Client: The target is a bacterial glycoside hydrolase family 57 N-terminal domain-containing protein, possibly just one domain of it, and the binder is a nanobody.

Target: MGFIKIKLKKRKDIVKFNFLYSLHQHLGWPRSDKYNPEQIYIYTTDDLFDINKKVLFRIKNWVSFDII

Starting binder: QVQLVETGGGLVQPGGSLRLSCAASGFTGRVLPMGWARQVPGKGLEWVSYIASDGDTDYQDSVKGRFTISRDNAKSTVYLQMNSLKPEDTAVYYCATIEQDEDTGRIRNSWGQGTQVTVSS

Here is the predicted structure of the unmutated complex.
């Protein structure tokens, strides 16, 4: 179990990102940081990291964020 | 618990129009962001449209200019106006609302049961 961390450019996009991410098969569990909610930790398993990266690149077409 | 009910689906000829509705209940008066997704036969779910709590909208490229999402906050209802329909738009259309728990940061999605849209000659 590990995570991928992203930082959204706009806080208002937190829910939009989660809507788009949730449409893919059960890939992980996104959670916003308590103090910096535009920073999202996507908890997942090691075998799903590459799939998560591909999904994140697709979502970049509609939501601006950095993978950090 | 939030409940969502989609209506307005049906059979329509190519070039026709339909208006989908998504009525939400179980809210405590908050304006929630809402989205539409569709299940196309033989494919997975794909997003269609999104409306933020502040009213900002976005659309999947294949429906831009043809579909319009809107919301009536007094009725807790979201609409999807679908114009210039194509056979490729045939799908079960689902609406969803998304909430974020302020204490844990966890995201919760609520989905409707879906409404069938069929575009065929």
């Amino acid at each position: 179990m590990g995570f991928i961390k992203i930082k959204l450019k706009k806080r208002k996009d937190i829910v939009k990102f989660n809507f788009l991410y949730s449409l893919h098969q059960h890939l992980g569990w996104p959670r916003s940081d308590k103090y910096n909610p535009e920073q999202i930790y996507i908890y997942t398993t090691d075998d799903l990291f590459d799939i998560n990266k591909k999904v994140l690149f697709r979502i970049k077409n509609w939501v601006s964020f950095d993978i950090i | 618990q939030v409940q969502l009910v989609e209506t307005g689906g049906g059979l329509v000829q190519p070039g026709g129009s339909l208006r989908l509705s998504c009525a939400a209940s179980g809210f405590t008066g908050r304006v929630l962001p809402m989205g539409w997704a569709r299940q196309v036969p033989g494919k997975g779910l794909e997003w269609v449209s999104y409306i933020a709590s502040d009213g900002d909208t976005d659309y999947q490229d294949s429906v831009k200019g043809r579909f319009t999402i809107s919301r009536d906050n007094a009725k807790s209802t979201v609409y999807l106006q679908m114009n210039s329909l194509k056979p490729e738009d045939t799908a079960v259309y689902y609406c969803a609302t998304i909430e974020q728990d302020e204490d844990t940061g966890r995201i919760r999605n609520s989905w409707g049961q879906g409404t069938q849209v069929t575009v065929s000659s």

How does it sit?

Consultant: Every structure and outcome here is a computed prediction, with no experiment behind it. Numbering runs sequentially along each chain, without an antibody scheme.

The binder lies against a target helix. Its Pro33 meets Val15, Ile98 covers Val15 and Phe19, and Tyr50 rests on Lys16 and Phe19. Framework residues Leu45, Trp47 and Trp111 gather around the target's Leu23, with Trp47 also reaching Phe19, Leu20 and Trp62. The binder's Asp54 and Asp56 form salt bridges with Lys12, and Asp58 with Lys16. Its CDR3 loop runs past the target's Asn18 and Ser22 and a strand carrying Arg31 and Ser32.

Client: True or false: a mutant with P33V, Y50N and N109I binds about as well as the starting design.

Consultant: False; it is predicted to bind far worse. No reliable pose emerges, so its contacts are unknown. Shrinking Tyr50 in CDR2 may uncover the target's Phe19, and isoleucine cannot keep Asn109's side-chain hydrogen bond to Ser22. The starting design stays.

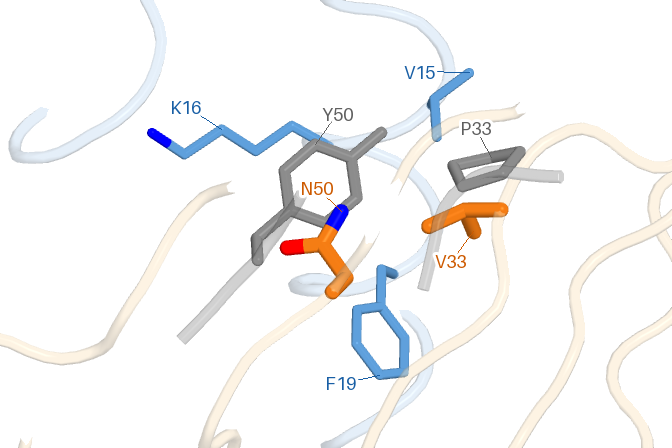
Y50N and P33V beside target Val15, Lys16 and Phe19, with old side chains gray, new ones orange and target residues blue. Only one of the repeated predictions is pictured each time, with dashes for its possible hydrogen bonds; the text goes by what most predictions agree on, which may be fewer bonds.

Client: Briefly, what is the expected effect of D56Y?

Consultant: Weaker binding, so it is dropped. This CDR2 tyrosine hydrogen-bonds to the target's Lys16, but the salt bridges from both Asp56 and Asp54 to Lys12 disappear. One hydrogen bond probably cannot repay losing the pair.

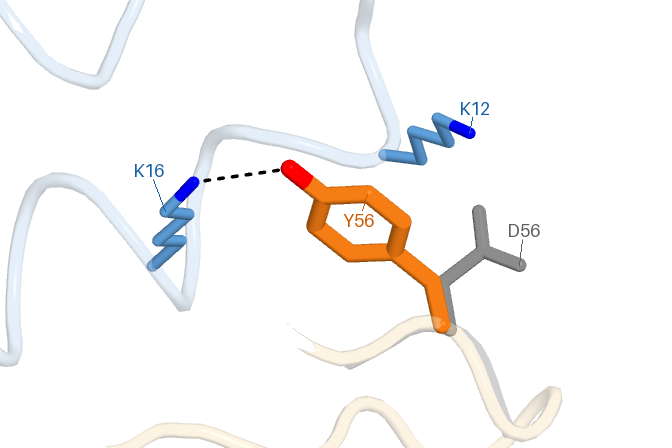
D56Y with target Lys12 and Lys16.

Client: Any binding benefit from G35A, D56H and I107S?

Consultant: No predicted benefit or harm, so none is kept. Ala35 in CDR1 presses more closely on the target's Phe19, while Tyr50 leaves it. Ser107 adds a hydrogen bond to Asn18, and His56 gives up the Lys12 salt bridge, though Asp54 keeps its own. Gains and losses may cancel.

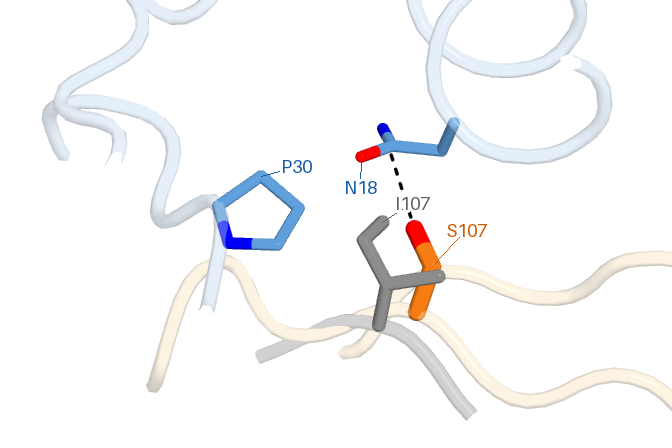
I107S with target Asn18 and Pro30.

Client: Do Y50D, R106Y and N109F improve the fit?

Consultant: No, predicted binding worsens, and the starting design stands. Tyr106 removes a positive charge near the target's Arg31, and Phe109 lies against Phe19 and Ser22. But Asp50 only grazes Lys16 and misses Phe19, suggesting that opposite charge is a poor substitute for the tyrosine ring.

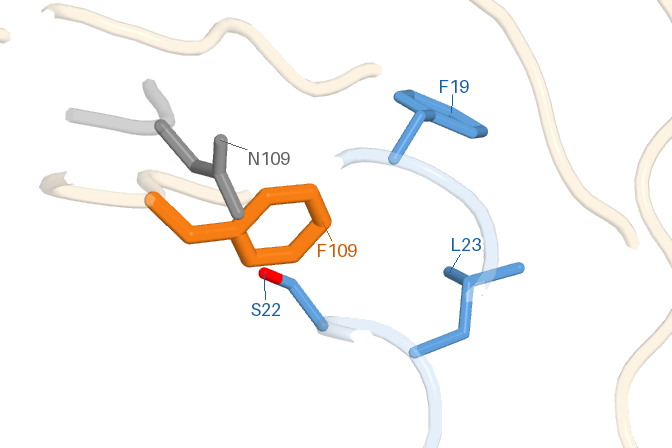
N109F with target Phe19, Ser22 and Leu23.

Client: With P33L, R106E and I107L, is binding tightened or loosened?

Consultant: Loosened, in the prediction, so they are set aside. Leu33 reaches the target's Phe19 as well as Val15, Glu106 pairs with Arg31, and Leu107 stays on Asn18. The Asp54 salt bridge to Lys12 and the Asn109 hydrogen bond to Ser22 go, but the contacts single out no culprit.

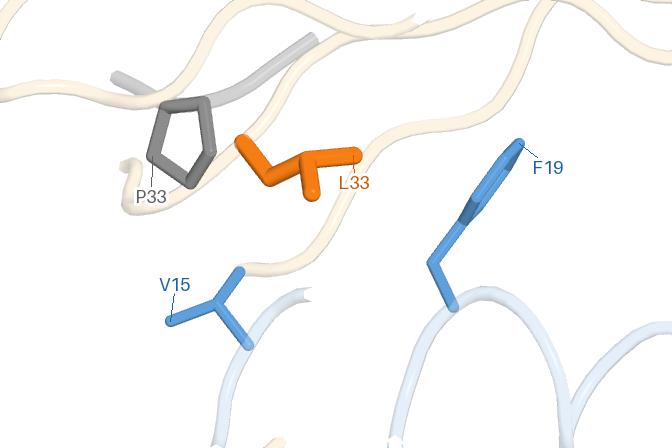
P33L with target Val15 and Phe19.

Client: Suppose P33R, D54S and I98T were present. Would the binder be poorer?

Consultant: Yes, far poorer by prediction, with no dependable pose, and they are discarded. Arginine and threonine plausibly suit the target's greasy Val15 and Phe19 badly, while Ser54 lacks the charge that paired with Lys12.

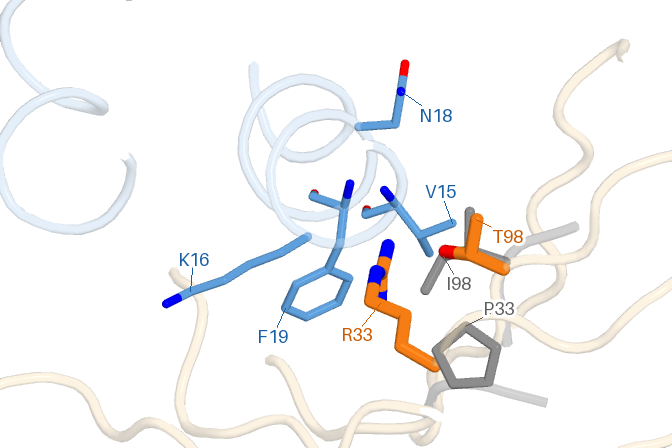
P33R and I98T, with the mutant laid onto the earlier design's pose, near target Val15, Lys16, Asn18 and Phe19.

Client: True or false: L32M, P33L and N109P leave binding about the same.

Consultant: False; predicted binding is better, and this becomes the best design so far. In CDR1, Met32 reaches the target's Val15 and Asn18 where leucine had no lasting contact, and Leu33 spans Val15 and Phe19. Pro109 rests against Ser22 instead of hydrogen-bonding to it. Broader nonpolar cover seems to outweigh losing Asp54's bridge to Lys12. P33L also appeared in a weaker mutant, so the credit belongs to the combination.

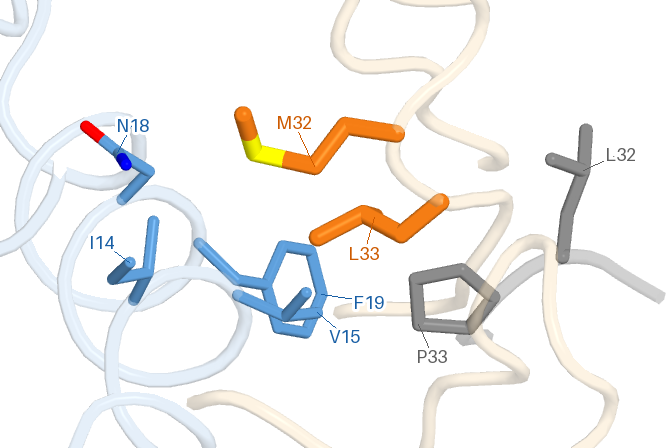
P33L and L32M with target Ile14, Val15, Asn18 and Phe19.

Client: What effect is expected from adding I107Y?

Consultant: Stronger binding, making this the best design so far. In CDR3, Ile107 touches the target's Asn18 and Pro30, with a backbone hydrogen bond to the latter. Tyrosine trades Pro30 for Ile14 and keeps Asn18. Its broad ring probably covers the helix better, and as the only replacement it earns the credit.

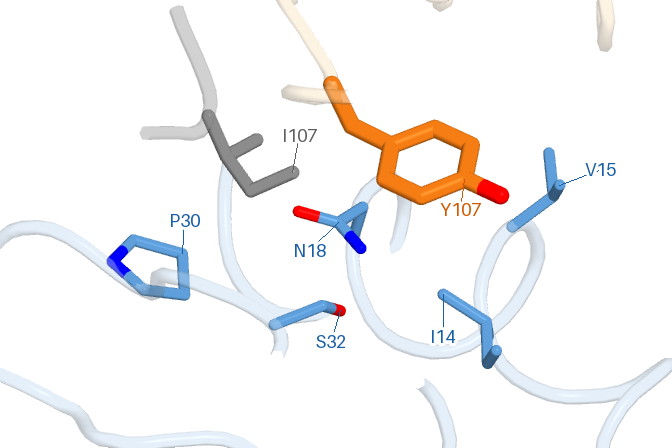
I107Y with target Ile14, Val15, Asn18, Pro30 and Ser32.

Client: Any benefit from A96S, E102Y and R106Q?

Consultant: Yes, a predicted benefit, and all three CDR3 replacements join the best design so far. Gln106 stays against the target's Arg31 without arginine's repelling charge and hydrogen-bonds to the Ser32 backbone. Ser96 touches Phe19 as alanine does, and position 102 has no stable contact either way. Gln106 is the likeliest contributor, though it is not isolated.

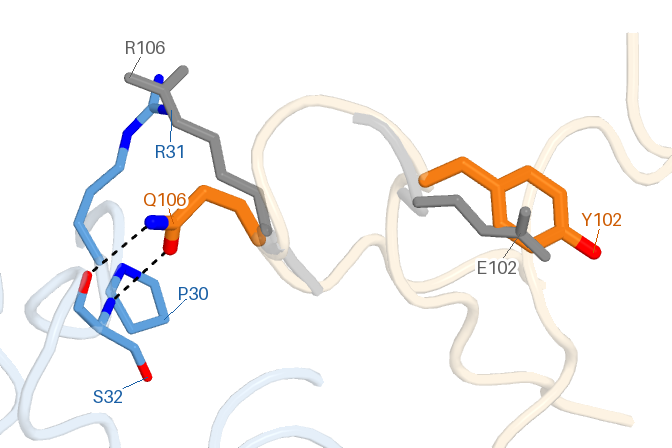
R106Q and E102Y with target Pro30, Arg31 and Ser32.

Client: Do L33D, Y50V and Q106M make the surfaces more complementary?

Consultant: No, computed binding is far worse, and they are rejected. Asp33 and Val50 both lose the target's Phe19, and Tyr50's packing and hydrogen bond with Lys16 vanish. Met106 touches Trp29 and Arg31 but drops the bond to Ser32. Stripping nonpolar cover from the helix is probably costly.

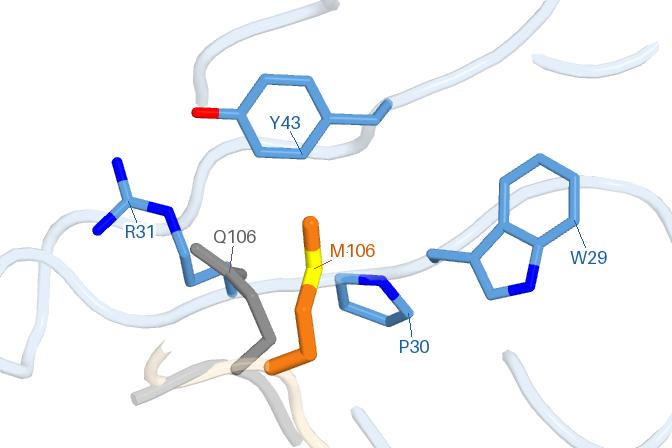
Q106M, with the old binder laid onto the new pose, near target Trp29, Pro30, Arg31 and Tyr43.

Client: Do M32R, Y50Q and Y107I tighten or loosen binding?

Consultant: The prediction is much looser, so none carries forward. Arg32 still touches the target's Val15, but Gln50 loses Phe19 and the hydrogen bond to Lys16. Ile107 keeps Asn18 while giving up Ile14 and Val15, both of which the tyrosine reaches in the best design so far. Losing both rings likely thins the interface.

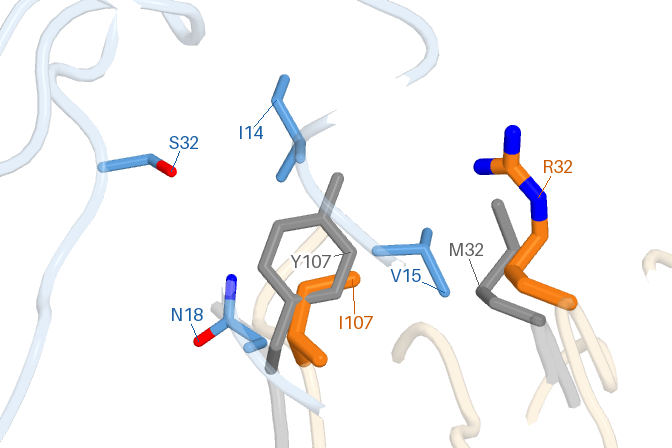
Y107I and M32R with target Ile14, Val15, Asn18 and Ser32.

Client: Suppose we had I98R, Q106E and Y107V. A poorer binder?

Consultant: Yes, predicted to be far poorer, so nothing changes. Arg98 hydrogen-bonds to the target's Phe19 backbone but leaves Val15 and Asn18, putting charge on a nonpolar patch. Val107 retains only Asn18. Glu106 loses Arg31 and Ser32, so opposite charge does not guarantee a salt bridge.

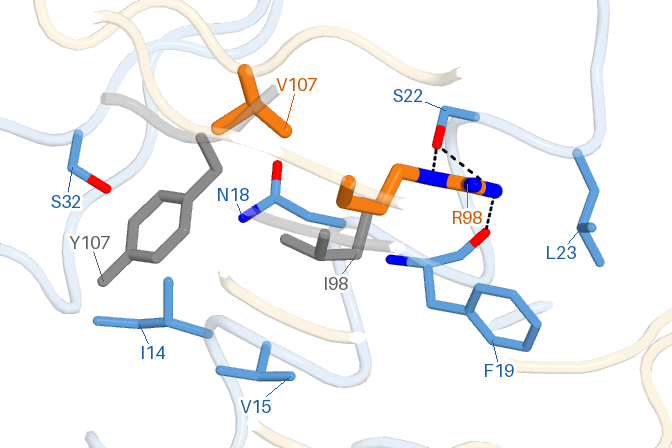
I98R and Y107V with target Ile14, Val15, Asn18, Phe19, Ser22, Leu23 and Ser32.

Client: True or false: the L33M, Q106T and Y107Q mutant matches the best design so far.

Consultant: False; it is expected to bind far worse and is left behind. Met33 preserves leucine's contacts, but the shorter Thr106 only brushes the target strand and loses the Ser32 bond. Gln107 swaps Ile14 and Val15 for Pro30, echoing the earlier isoleucine. That points toward the CDR3 replacements, without proving it.

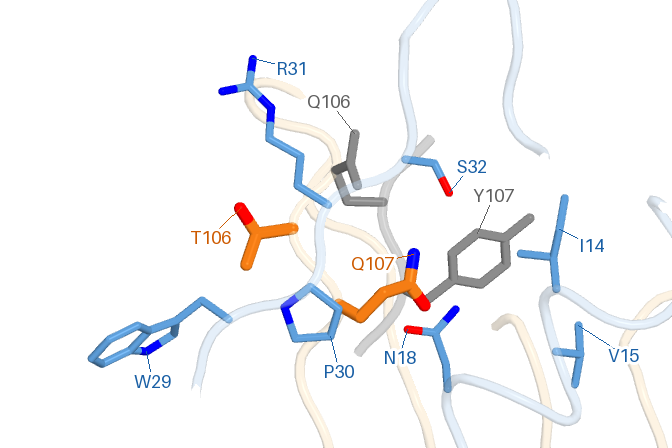
Y107Q and Q106T with target Ile14, Val15, Asn18, Trp29, Pro30, Arg31 and Ser32.

Client: In short, what should Y50W, D54E and Q106Y do?

Consultant: Greatly diminish predicted binding, so they are not adopted. Trp50 and Tyr106 keep their packing but lose the hydrogen bonds to the target's Lys16 and Ser32, respectively. Position 54 stays out of contact. Those bonds may matter, though the contacts hardly explain so large a drop.

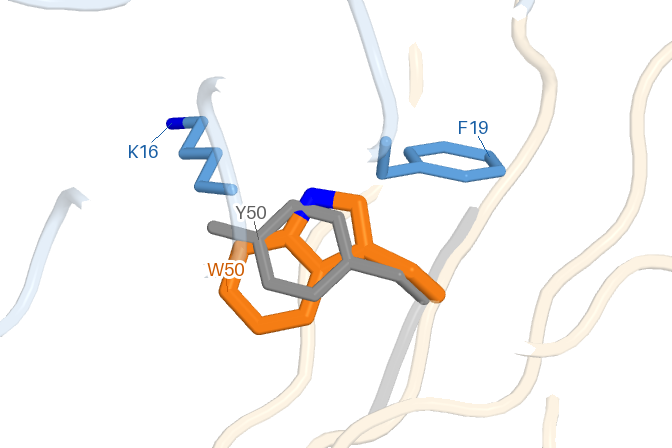
Y50W with target Lys16 and Phe19.

Client: Anything to gain from D56Y, I98Y and P109N?

Consultant: No, they are a large predicted liability and are dropped. No trustworthy pose results. Tyrosine may be too bulky where Ile98 fits among the target's Val15, Asn18 and Phe19. The mutant also removes proline from beside Ser22 and repeats D56Y, which was unfavorable alone.

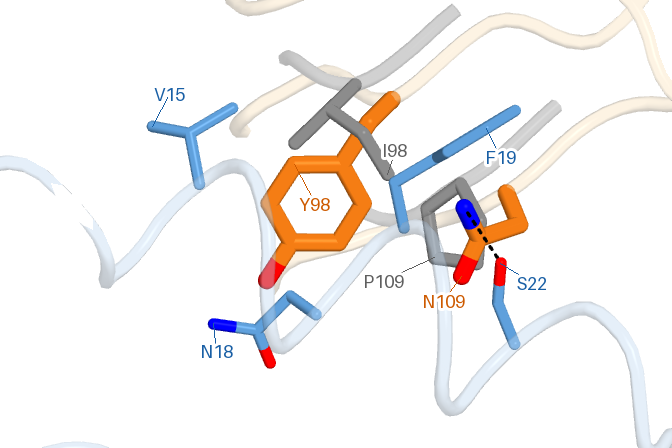
I98Y and P109N with target Val15, Asn18, Phe19 and Ser22.

Client: Do L33F, D54R and I98F improve complementarity?

Consultant: No, modelled binding is far worse, with no settled pose, and the best design so far stays. Two rings may crowd the target's Val15 and Phe19, where leucine and isoleucine fit. Arg54 could also repel Lys12, although Asp54 no longer holds it.

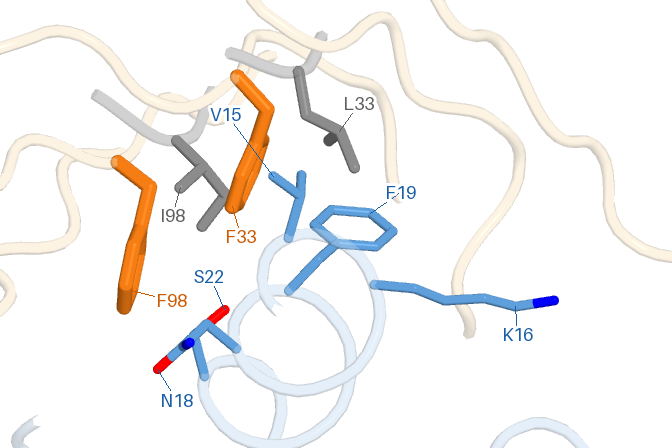
L33F and I98F with target Val15, Lys16, Asn18, Phe19 and Ser22.

Client: With Y50E, Y107R and P109S, tighter or looser?

Consultant: Far looser, by prediction, so they are not kept. The pose is too uncertain to read. Charged side chains replace both tyrosines lying on the target helix, presumably sacrificing their packing, and serine may loosen the loop beside Ser22.

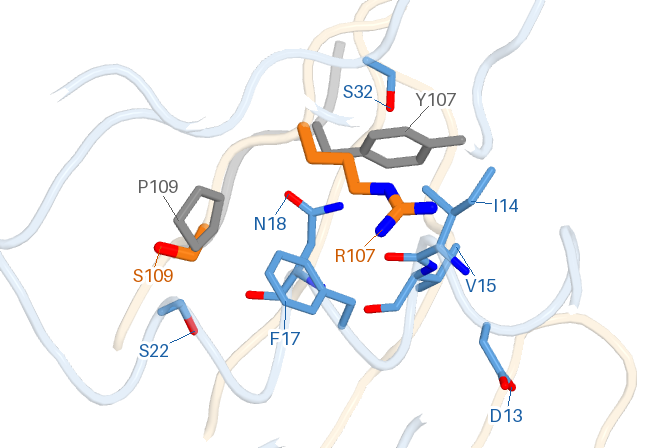
Y107R and P109S, with the mutant laid onto the earlier design's pose, near target Asp13, Ile14, Val15, Phe17, Asn18, Ser22 and Ser32.

Client: Which design is best overall?

Consultant: The one carrying L32M, P33L, A96S, E102Y, R106Q, I107Y and N109P. It is predicted to bind far better than the start, with a confidently modelled interface.

Final binder: QVQLVETGGGLVQPGGSLRLSCAASGFTGRVMLMGWARQVPGKGLEWVSYIASDGDTDYQDSVKGRFTISRDNAKSTVYLQMNSLKPEDTAVYYCSTIEQDYDTGQYRPSWGQGTQVTVSS

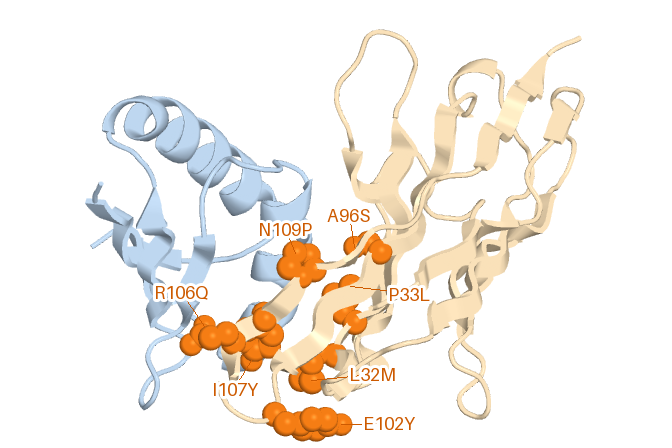
The whole final complex, with the target pale blue, the binder pale orange and side chains that differ from the start as orange spheres.

Client: What does this target want from a binder?

Consultant: The predictions favor close nonpolar cover of its helix: binder Met32 on Val15, Leu33 and Ile98 across Val15 and Phe19, and Pro109 against Ser22. Framework Leu45, Trp47 and Trp111 enclose Leu23. Tyrosine at binder position 107, covering Ile14, Val15 and Asn18, is the best-supported single improvement.

They also favor well-placed polar groups: binder Tyr50 lying on Phe19 while hydrogen-bonding to Lys16, Asp58 pairing with that lysine, and neutral Gln106 beside Arg31, bonding to the Ser32 backbone. The Lys12 salt bridges appear dispensable once the helix is better covered.

They disfavor charge or aromatic bulk at binder positions 33 and 98, and giving up either Tyr50 or Tyr107. Every mutant replacing Tyr50 or Ile98 fares worse, though always alongside other replacements, so most of these warnings are inferences from combinations.